# Editing a minibinder against a Roseburia DUF2383 protein

The target was a DUF2383 domain-containing protein from Roseburia: MDQENISQDSIELLHECDKGIQMGLSAMHQVADKISDDRFRSVLEKSRNTHENLKDKIQSLLQKYGQESDAPNPLLSGMSYLSTNLKIALDAEDTTIADLLTDGCDMGIKSLRKYLNEYERAGDEIKDLCRKIISAEEELRNQLKAFL

The starting design was a 93-residue minibinder: SEDKSIEDLSPEEKEENEKMLKELEEFFLKIVDLAEEIVEKGDREIKEKLRELLRKISHLQYDIYMGKRIKPEYVKEAEELLKEVEKLYEKSQ

Backbone model:
Amino acid sequence: MDQENISQDSIELLHECDKGIQMGLSAMHQVADKISDDRFRSVLEKSRNTHENLKDKIQSLLQKYGQESDAPNPLLSGMSYLSTNLKIALDAEDTTIADLLTDGCDMGIKSLRKYLNEYERAGDEIKDLCRKIISAEEELRNQLKAFL
Amino acid sequence: SEDKSIEDLSPEEKEENEKMLKELEEFFLKIVDLAEEIVEKGDREIKEKLRELLRKISHLQYDIYMGKRIKPEYVKEAEELLKEVEKLYEKSQ
Repeated sequence: MDQENISQDSIELLHECDKGIQMGLSAMHQVADKISDDRFRSVLEKSRNTHENLKDKIQSLLQKYGQESDAPNPLLSGMSYLSTNLKIALDAEDTTIADLLTDGCDMGIKSLRKYLNEYERAGDEIKDLCRKIISAEEELRNQLKAFL
Repeated sequence: SEDKSIEDLSPEEKEENEKMLKELEEFFLKIVDLAEEIVEKGDREIKEKLRELLRKISHLQYDIYMGKRIKPEYVKEAEELLKEVEKLYEKSQ
């Protein structure tokens, strides 16, 4: 009988995907209204839409398997927000924002690749979802090159 | 140390994890307070150094957020970063 529960590796990887996608969307949200260049804003909005679609898929899978979405620790999320605002206060140029987002992409790609390797027994559907998230981060990183 | 989820920790390990989280919160709050003063008062060279420290802080915060539990090395790194920010604050007077 097929059950709503899946392998523990699949569940763990799904939660890391959820945390990763939420961090990416939060970072984009924090800087969206501070970008000057119209092309840069367009790149970010397209990436945000892609990330939102992936978030919807993650939420659907979490619900399917009886899992709760990962709520970020409010203090850690708030400290990340303040840290980002301090960086922008130091230098509000688009190049600073592009550098900040590029660094975020690199951290996300590295983290999800490590979890993909760690949770090697995860089901193909979840591993493919993780690879799609990594690809979205890689595409954003590539697009950001024009603004560094 | 082992990468266990919080639910798999012994009561003693859970208490240690909560203690380390509180230490991190205290260090991060102090860093933010000092950094705000540096942003307001520091010269260009000091602000450049602060930007590099804030990058390291962001990497640490990301690792903490993506991880399953608080590791002692996170607390040590946060304390070291606080000391670096304190040095910059003193120079920014």

The site on the target was mostly helical. A hydrophobic stretch ran from L75 and L76 through M79, L82 and L86 to L90, interspersed with S80, S83 and K87. The binder's first helix lay along this stretch, while its second also reached the target's acidic D99 and D103 and a patch around K19, M23, M107 and Y115.

All structures and binding outcomes here were predicted in silico, and none was measured. Each mutant was built on and compared with the current lead, the best design up to that point. Below, target residues are always marked as such, and all others belong to the binder.

## Along the two binder helices

The first mutant was S5K+E25I+R51M. S5, in a loop, had no steady partner, E25 in helix 1 touched target L75, and R51 in helix 2 rested against target L90. The mutant ranked worse than the starting design. K5 reached target E12, I25 added target M79 and M51 added target K87, but Q61 left target M79 and G67 lost its backbone hydrogen bond to target K19. Those losses may have outweighed the gains.

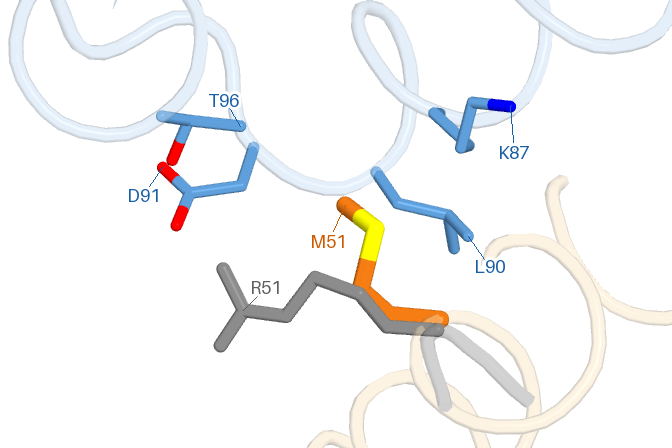
R51M beside target K87, L90, D91 and T96, with the old side chain gray, the new one orange and target residues blue. Each close-up shows one of several predicted models, with close polar atoms joined by dashes; only those that persist from model to model count as bonds in the text.

L54E+M66F changed two helix 2 residues. L54 had lain against target L86 and K87, while M66 touched target K19 and G20 and made backbone hydrogen bonds to target K19 and Y115. Predicted binding was far worse. E54 gained a hydrogen bond to target S83 and a salt bridge to target K87, perhaps too little to repay the cost of burying a charge. F66 met target G20 and S111, and the backbone bonds from positions 66 and 67 to target K19 disappeared.

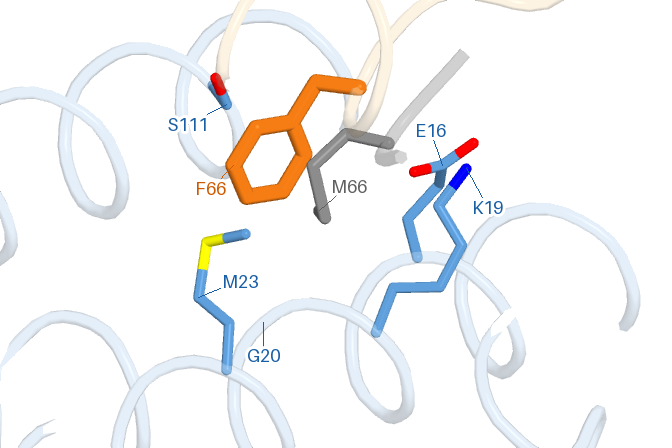
M66F among target E16, K19, G20, M23 and S111.

In A35E+Y65F+M66Y, A35 had only grazed target L86, Y65 had contacted target K19, M23 and P72, and M66 had sat by target K19 and G20. This mutant ranked far worse. It could not be placed reliably on the target, leaving no contacts to explain why.

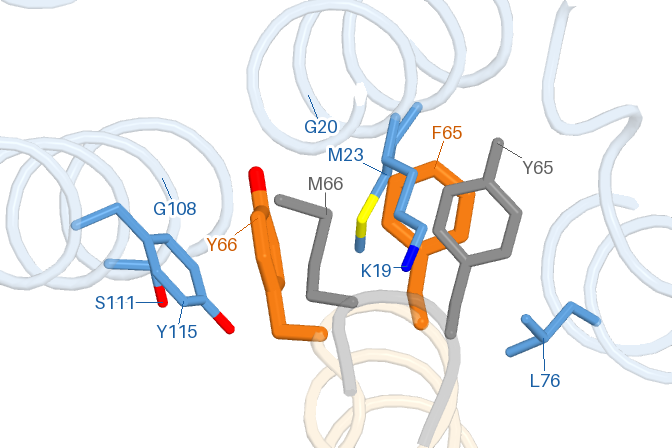
M66Y and Y65F near target K19, G20, M23, L76 and Y115.

E25N+L50A+R55K altered E25 beside target L75, L50 against target L90, and R55, which formed salt bridges with target D99 and D103. The combination was expected to reduce affinity greatly. The binder shifted, with N25 still at target L75, K55 bridging only to target D99, and A50 scarcely reaching target L90. Alanine was plausibly too short to replace leucine's packing.

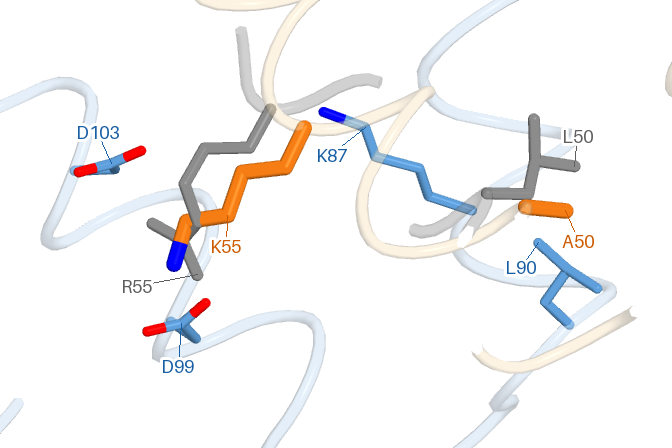
R55K and L50A with target K87, L90, D99 and D103.

V32F+R51M+Y65Q involved both helices. V32 had touched only target L82, R51 target L90, and Y65 target K19, M23 and P72. The mutant was predicted to bind better and became the current lead. F32 spread across target M79, L82, S83 and L86, M51 lay along target K87 and L90, and Q65 met target M23 and L76. The aromatic ring probably covered hydrophobic surface beyond valine's reach, although no edit could be credited alone.

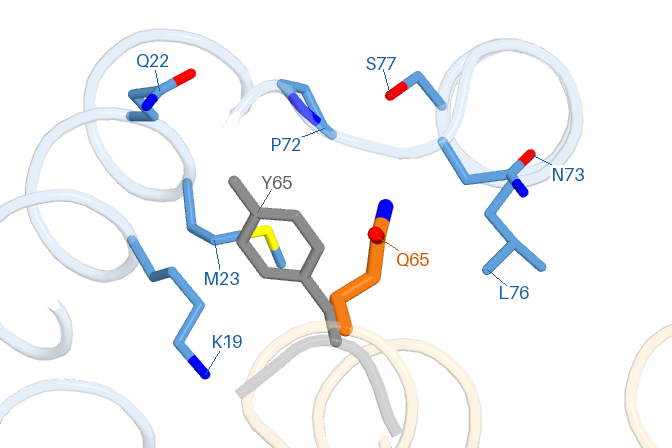
Y65Q near target K19, M23, P72 and L76.

## Helix 2 and the hydrophobic stretch

L54I was a single edit at the leucine facing target L86 and K87. It ranked worse than the current lead. I54 kept both contacts and added target S83, but S58 lost its hydrogen bond to that serine. Isoleucine branches closer to the backbone than leucine and may have crowded this polar pair.

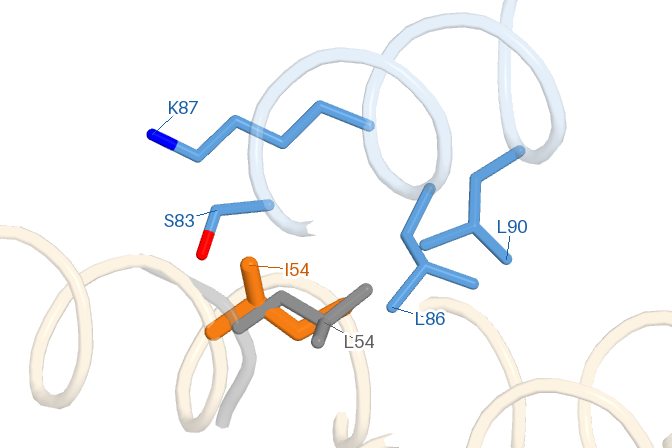
L54I facing target S83, L86, K87 and L90.

L50F+L54M replaced two leucines that together covered target L86, K87 and L90. Expected affinity fell sharply. F50 hardly contacted target L90, and M54 traded its earlier partners for target S83. Both replacements were hydrophobic, which suggested that leucine's shape mattered here.

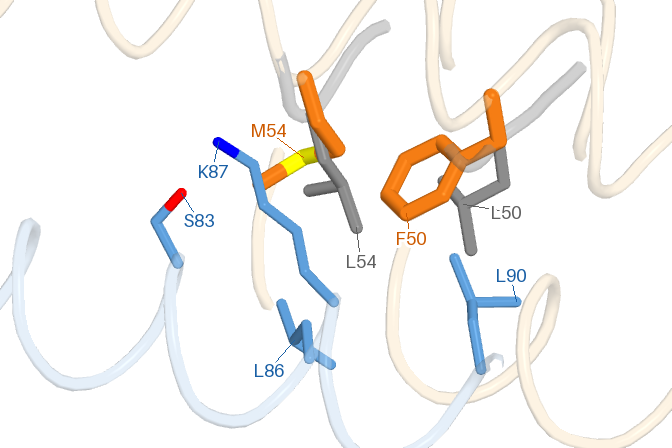
L54M and L50F alongside target S83, L86, K87 and L90.

Next came L29F+Q61F+M66A. L29 had touched target M79, Q61 had skimmed target M79, S80 and S83, and M66 had nestled among target K19, G20, M23 and Y115. The mutant was predicted to bind worse. Both phenylalanines contacted target M79, and F61 also target S80, but A66 retained only the backbone bond to target K19. Losing methionine's packing may have cost more than the rings supplied.

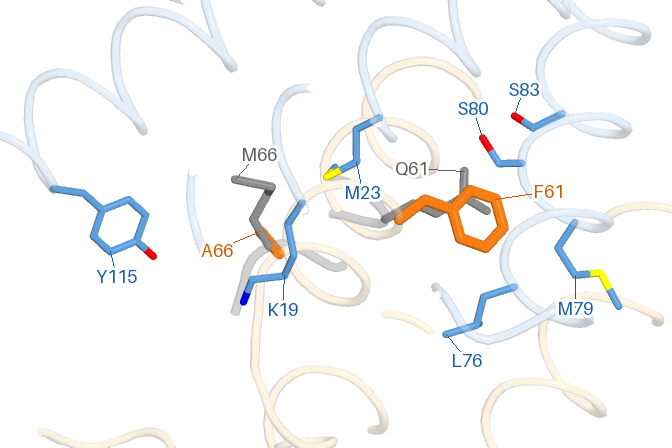
M66A and Q61F with target K19, M23, M79, S80 and Y115.

E36K+Q61L changed two residues with only glancing contacts, E36 near target L82 and L86, and Q61 near target M79, S80 and S83. This pair ranked better and was carried forward. K36 remained marginal, whereas L61 settled against target M79 and Q65 gained a hydrogen bond to target S80. Leucine likely suited the nonpolar methionine better than glutamine had, though the charge reversal at 36 could also have contributed.

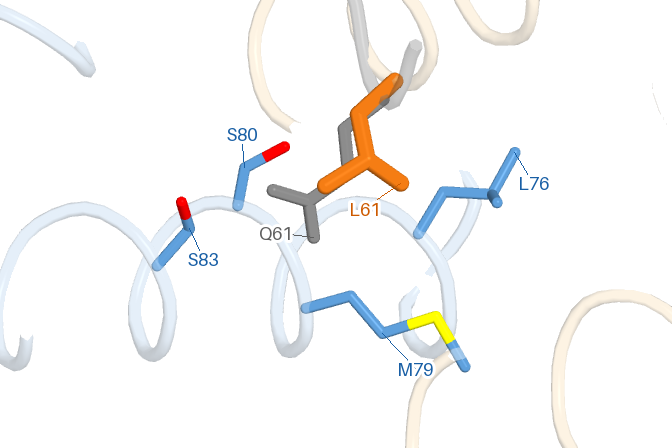
Q61L beside target L76, M79, S80 and S83.

## The L75 edge and acidic patch of the target

E25I, now made alone, replaced the glutamate lying against target L75. It was expected to enhance affinity, and the mutant became the current lead. I25 touched the same leucine, while M66 lost its contact with target M23. A nonpolar partner probably suited target L75 better than a carboxylate did. E25I and R51M had both appeared in the first mutant, so a combination's poor ranking need not rule out its individual edits.

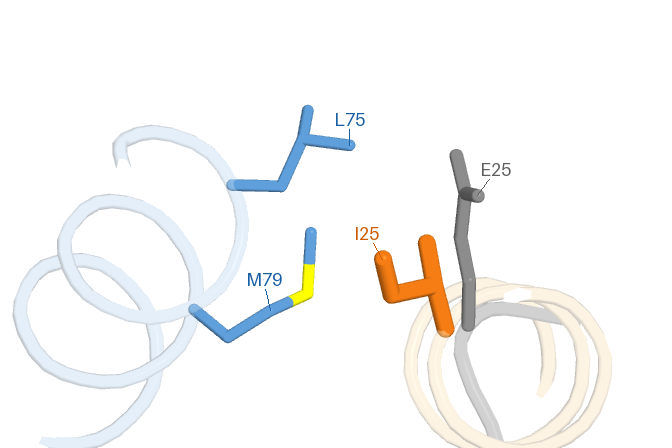
E25I next to target L75 and M79.

R55E+G67V edited the arginine that by now bridged only to target D99, and the loop glycine whose backbone bonded to target K19. Predicted binding was about the same, so the current lead stayed. E55 put like charges together at target D99, and V67 only brushed target K19. M66 lost target G20 and K68 its hydrogen bond to target Y119, while V39 gained target A89. These mostly unfavorable changes did not explain the even result.

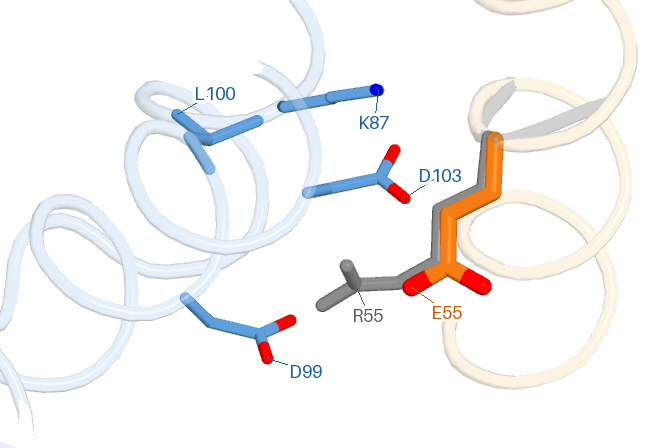
R55E near target K87, D99, L100 and D103.

In L21F+R55S+Q65L, L21 had rested on target L76 and R55 had paired with target D99. Q65 had touched target M23 and L76 and hydrogen-bonded to target S80. The mutant ranked far worse, and no trustworthy bound arrangement emerged. Leucine could not have made glutamine's side-chain hydrogen bond, but the cause remained unresolved.

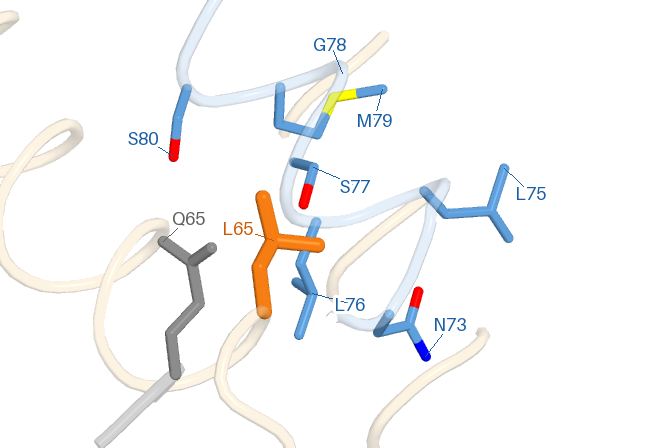
Q65L, laid onto the earlier design's pose, near target L76, S77, M79 and S80.

## The center and flanks of the interface

F32K+L61K+K68R changed F32, which spanned target M79, L82, S83 and L86, and L61, which also touched target M79. K68, in the loop, had a salt bridge to target E12 and a hydrogen bond to target Y119. A large loss of affinity was predicted. The binder moved, and K32 kept only target L82 and L86. K61 touched target L76 and M79 and hydrogen-bonded to target Q30 and S80, while R68 bonded to target S111. F28 and L29 both left target M79, suggesting that the new charges had disrupted the hydrophobic cluster around it.

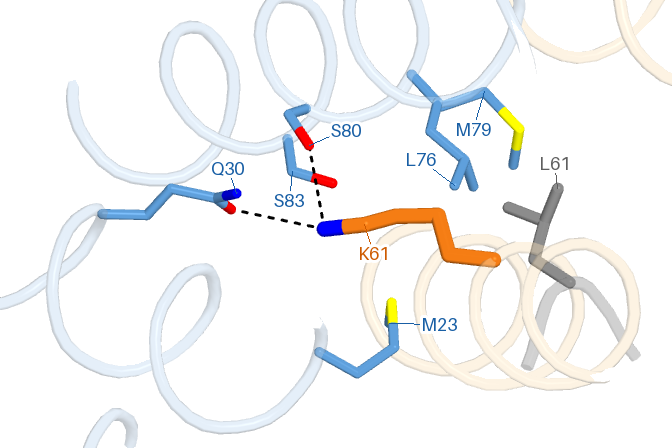
L61K among target M23, Q30, L76, M79 and S80.

I25F+F32L+K68H revisited the same F32 and K68 contacts, together with I25 at target L75. It ranked worse. F25 added target M79, but L32 fell short of target L86, and H68 exchanged lysine's partners for a hydrogen bond to target E16. K36 gained target L86 and L61 gained target S80, while Q65 lost its bond to that serine. Reduced coverage at 32 or the lost polar links could have been responsible.

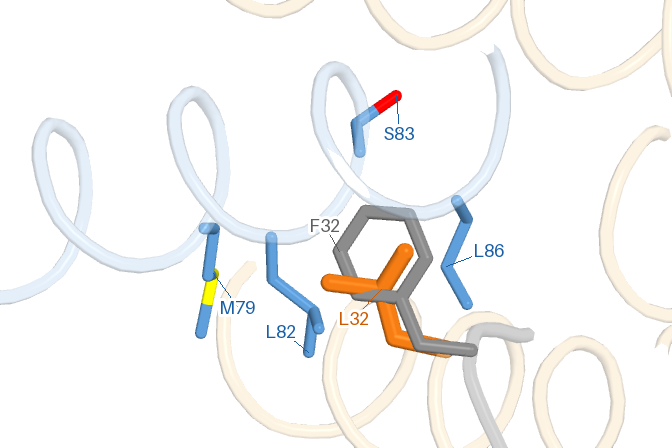
F32L facing target M79, L82, S83 and L86.

A35E+V39A+M51W lay toward one end of the interface, where A35 grazed target L86, V39 touched target L90, and M51 covered target K87 and L90. The mutant was predicted to bind far worse. Its placement was too uncertain to read contacts from. Both mutants containing A35E fared this way, hinting that a charge near target L86 was unwelcome, although that edit was never isolated.

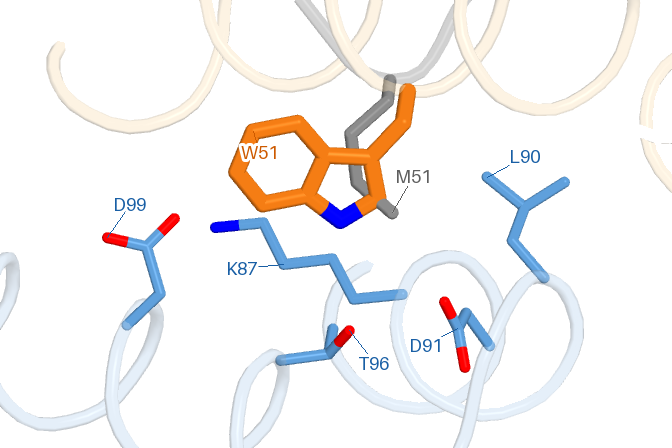
M51W beside target K87, L90, D91, T96 and D99.

H59L+Q65V+M66E altered three helix 2 residues. H59 had hydrogen-bonded to target D103 and touched target M107, Q65 had bonded to target S80, and M66 had lain against target K19 and G20. The ranking dropped steeply, and the prediction gave no dependable complex. Removing two polar side chains while adding charge at a packing position was one possible cause.

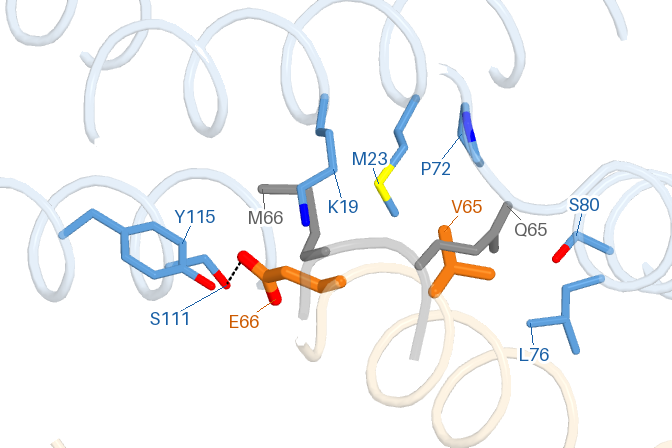
M66E and Q65V near target K19, M23, L76, S80 and Y115.

L21M+F32E replaced the leucine at target L76 and the ring spanning target M79, L82, S83 and L86. These edits were expected to reduce affinity severely. No binding orientation could be assigned with confidence, but as with lysine at 32, a charge probably fitted poorly on this largely nonpolar surface.

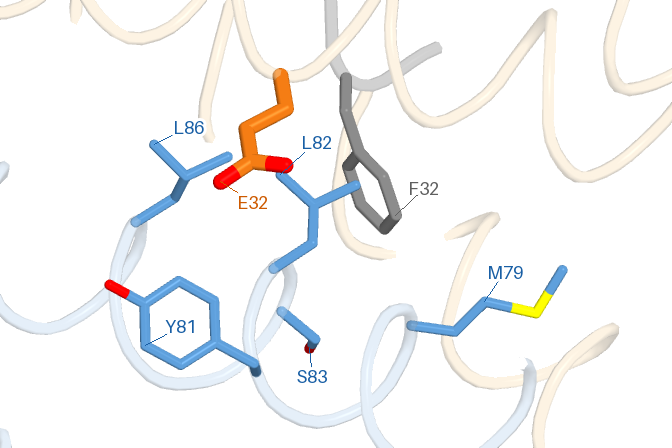
F32E with target M79, Y81, L82, S83 and L86.

D3N neutralized a loop aspartate that made only faint contact with target E118. The ranking was essentially unchanged, and the edit was not kept. N3 had no steady target partner, consistent with a position that contributed little.

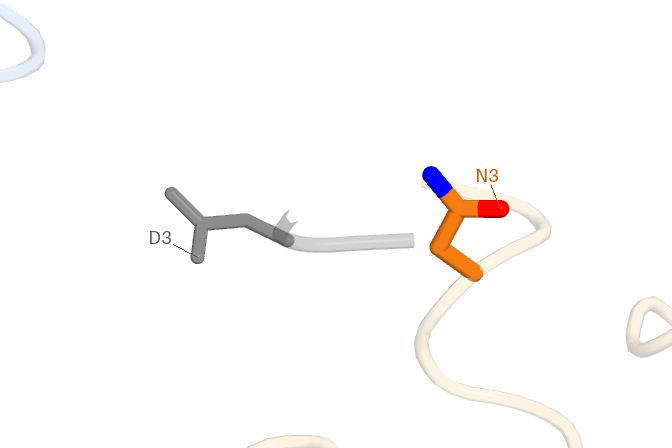
D3N, with the old binder laid onto the new pose and no target residue close enough to draw.

## The interface as a whole

The best design carried E25I+V32F+E36K+R51M+Q61L+Y65Q. It was predicted to bind far better than the starting design, and its interface was modelled with confidence.

Its sequence was: SEDKSIEDLSPEEKEENEKMLKELIEFFLKIFDLAKEIVEKGDREIKEKLMELLRKISHLLYDIQMGKRIKPEYVKEAEELLKEVEKLYEKSQ

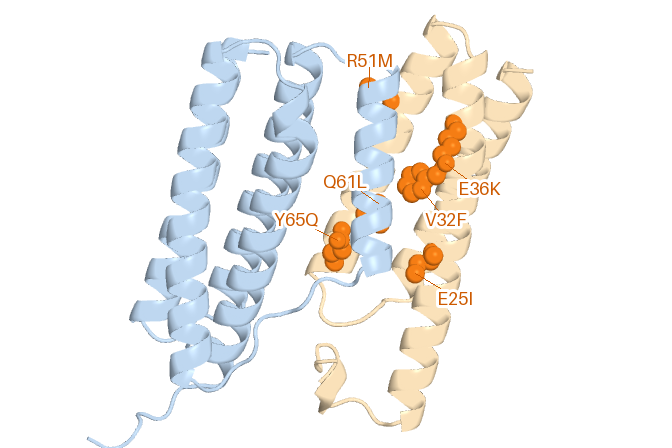
The whole final complex, with the target pale blue, the binder pale orange and side chains that differ from the start as orange spheres.

The predictions favored continuous nonpolar cover over the target's hydrophobic stretch. I25 met target L75, while L21 and I64 met target L76. F28, L29 and L61 gathered around target M79, and the aromatic F32 extended that cluster to target L86. V39, K47, L50, M51 and L54 covered the end from target L86 to L90, and no mutant replacing leucine at 50 or 54 matched its parent.

Around this core, the favored design kept polar side chains where they could form hydrogen bonds: S58 with target S83 and K87, H59 with target D103, and Q65 with target S80. Y62 covered target M23 and M107, M66 and G67 held target K19 through backbone bonds, and K68 reached target E12 and Y119. The salt bridge at R55 appeared less important.

The predictions argued against charges at 32, 54 and 61, a shortened side chain at 50, and replacing M66, although each warning came from combined edits. They favored matching the shape and polarity of the target surface over simply adding contacts.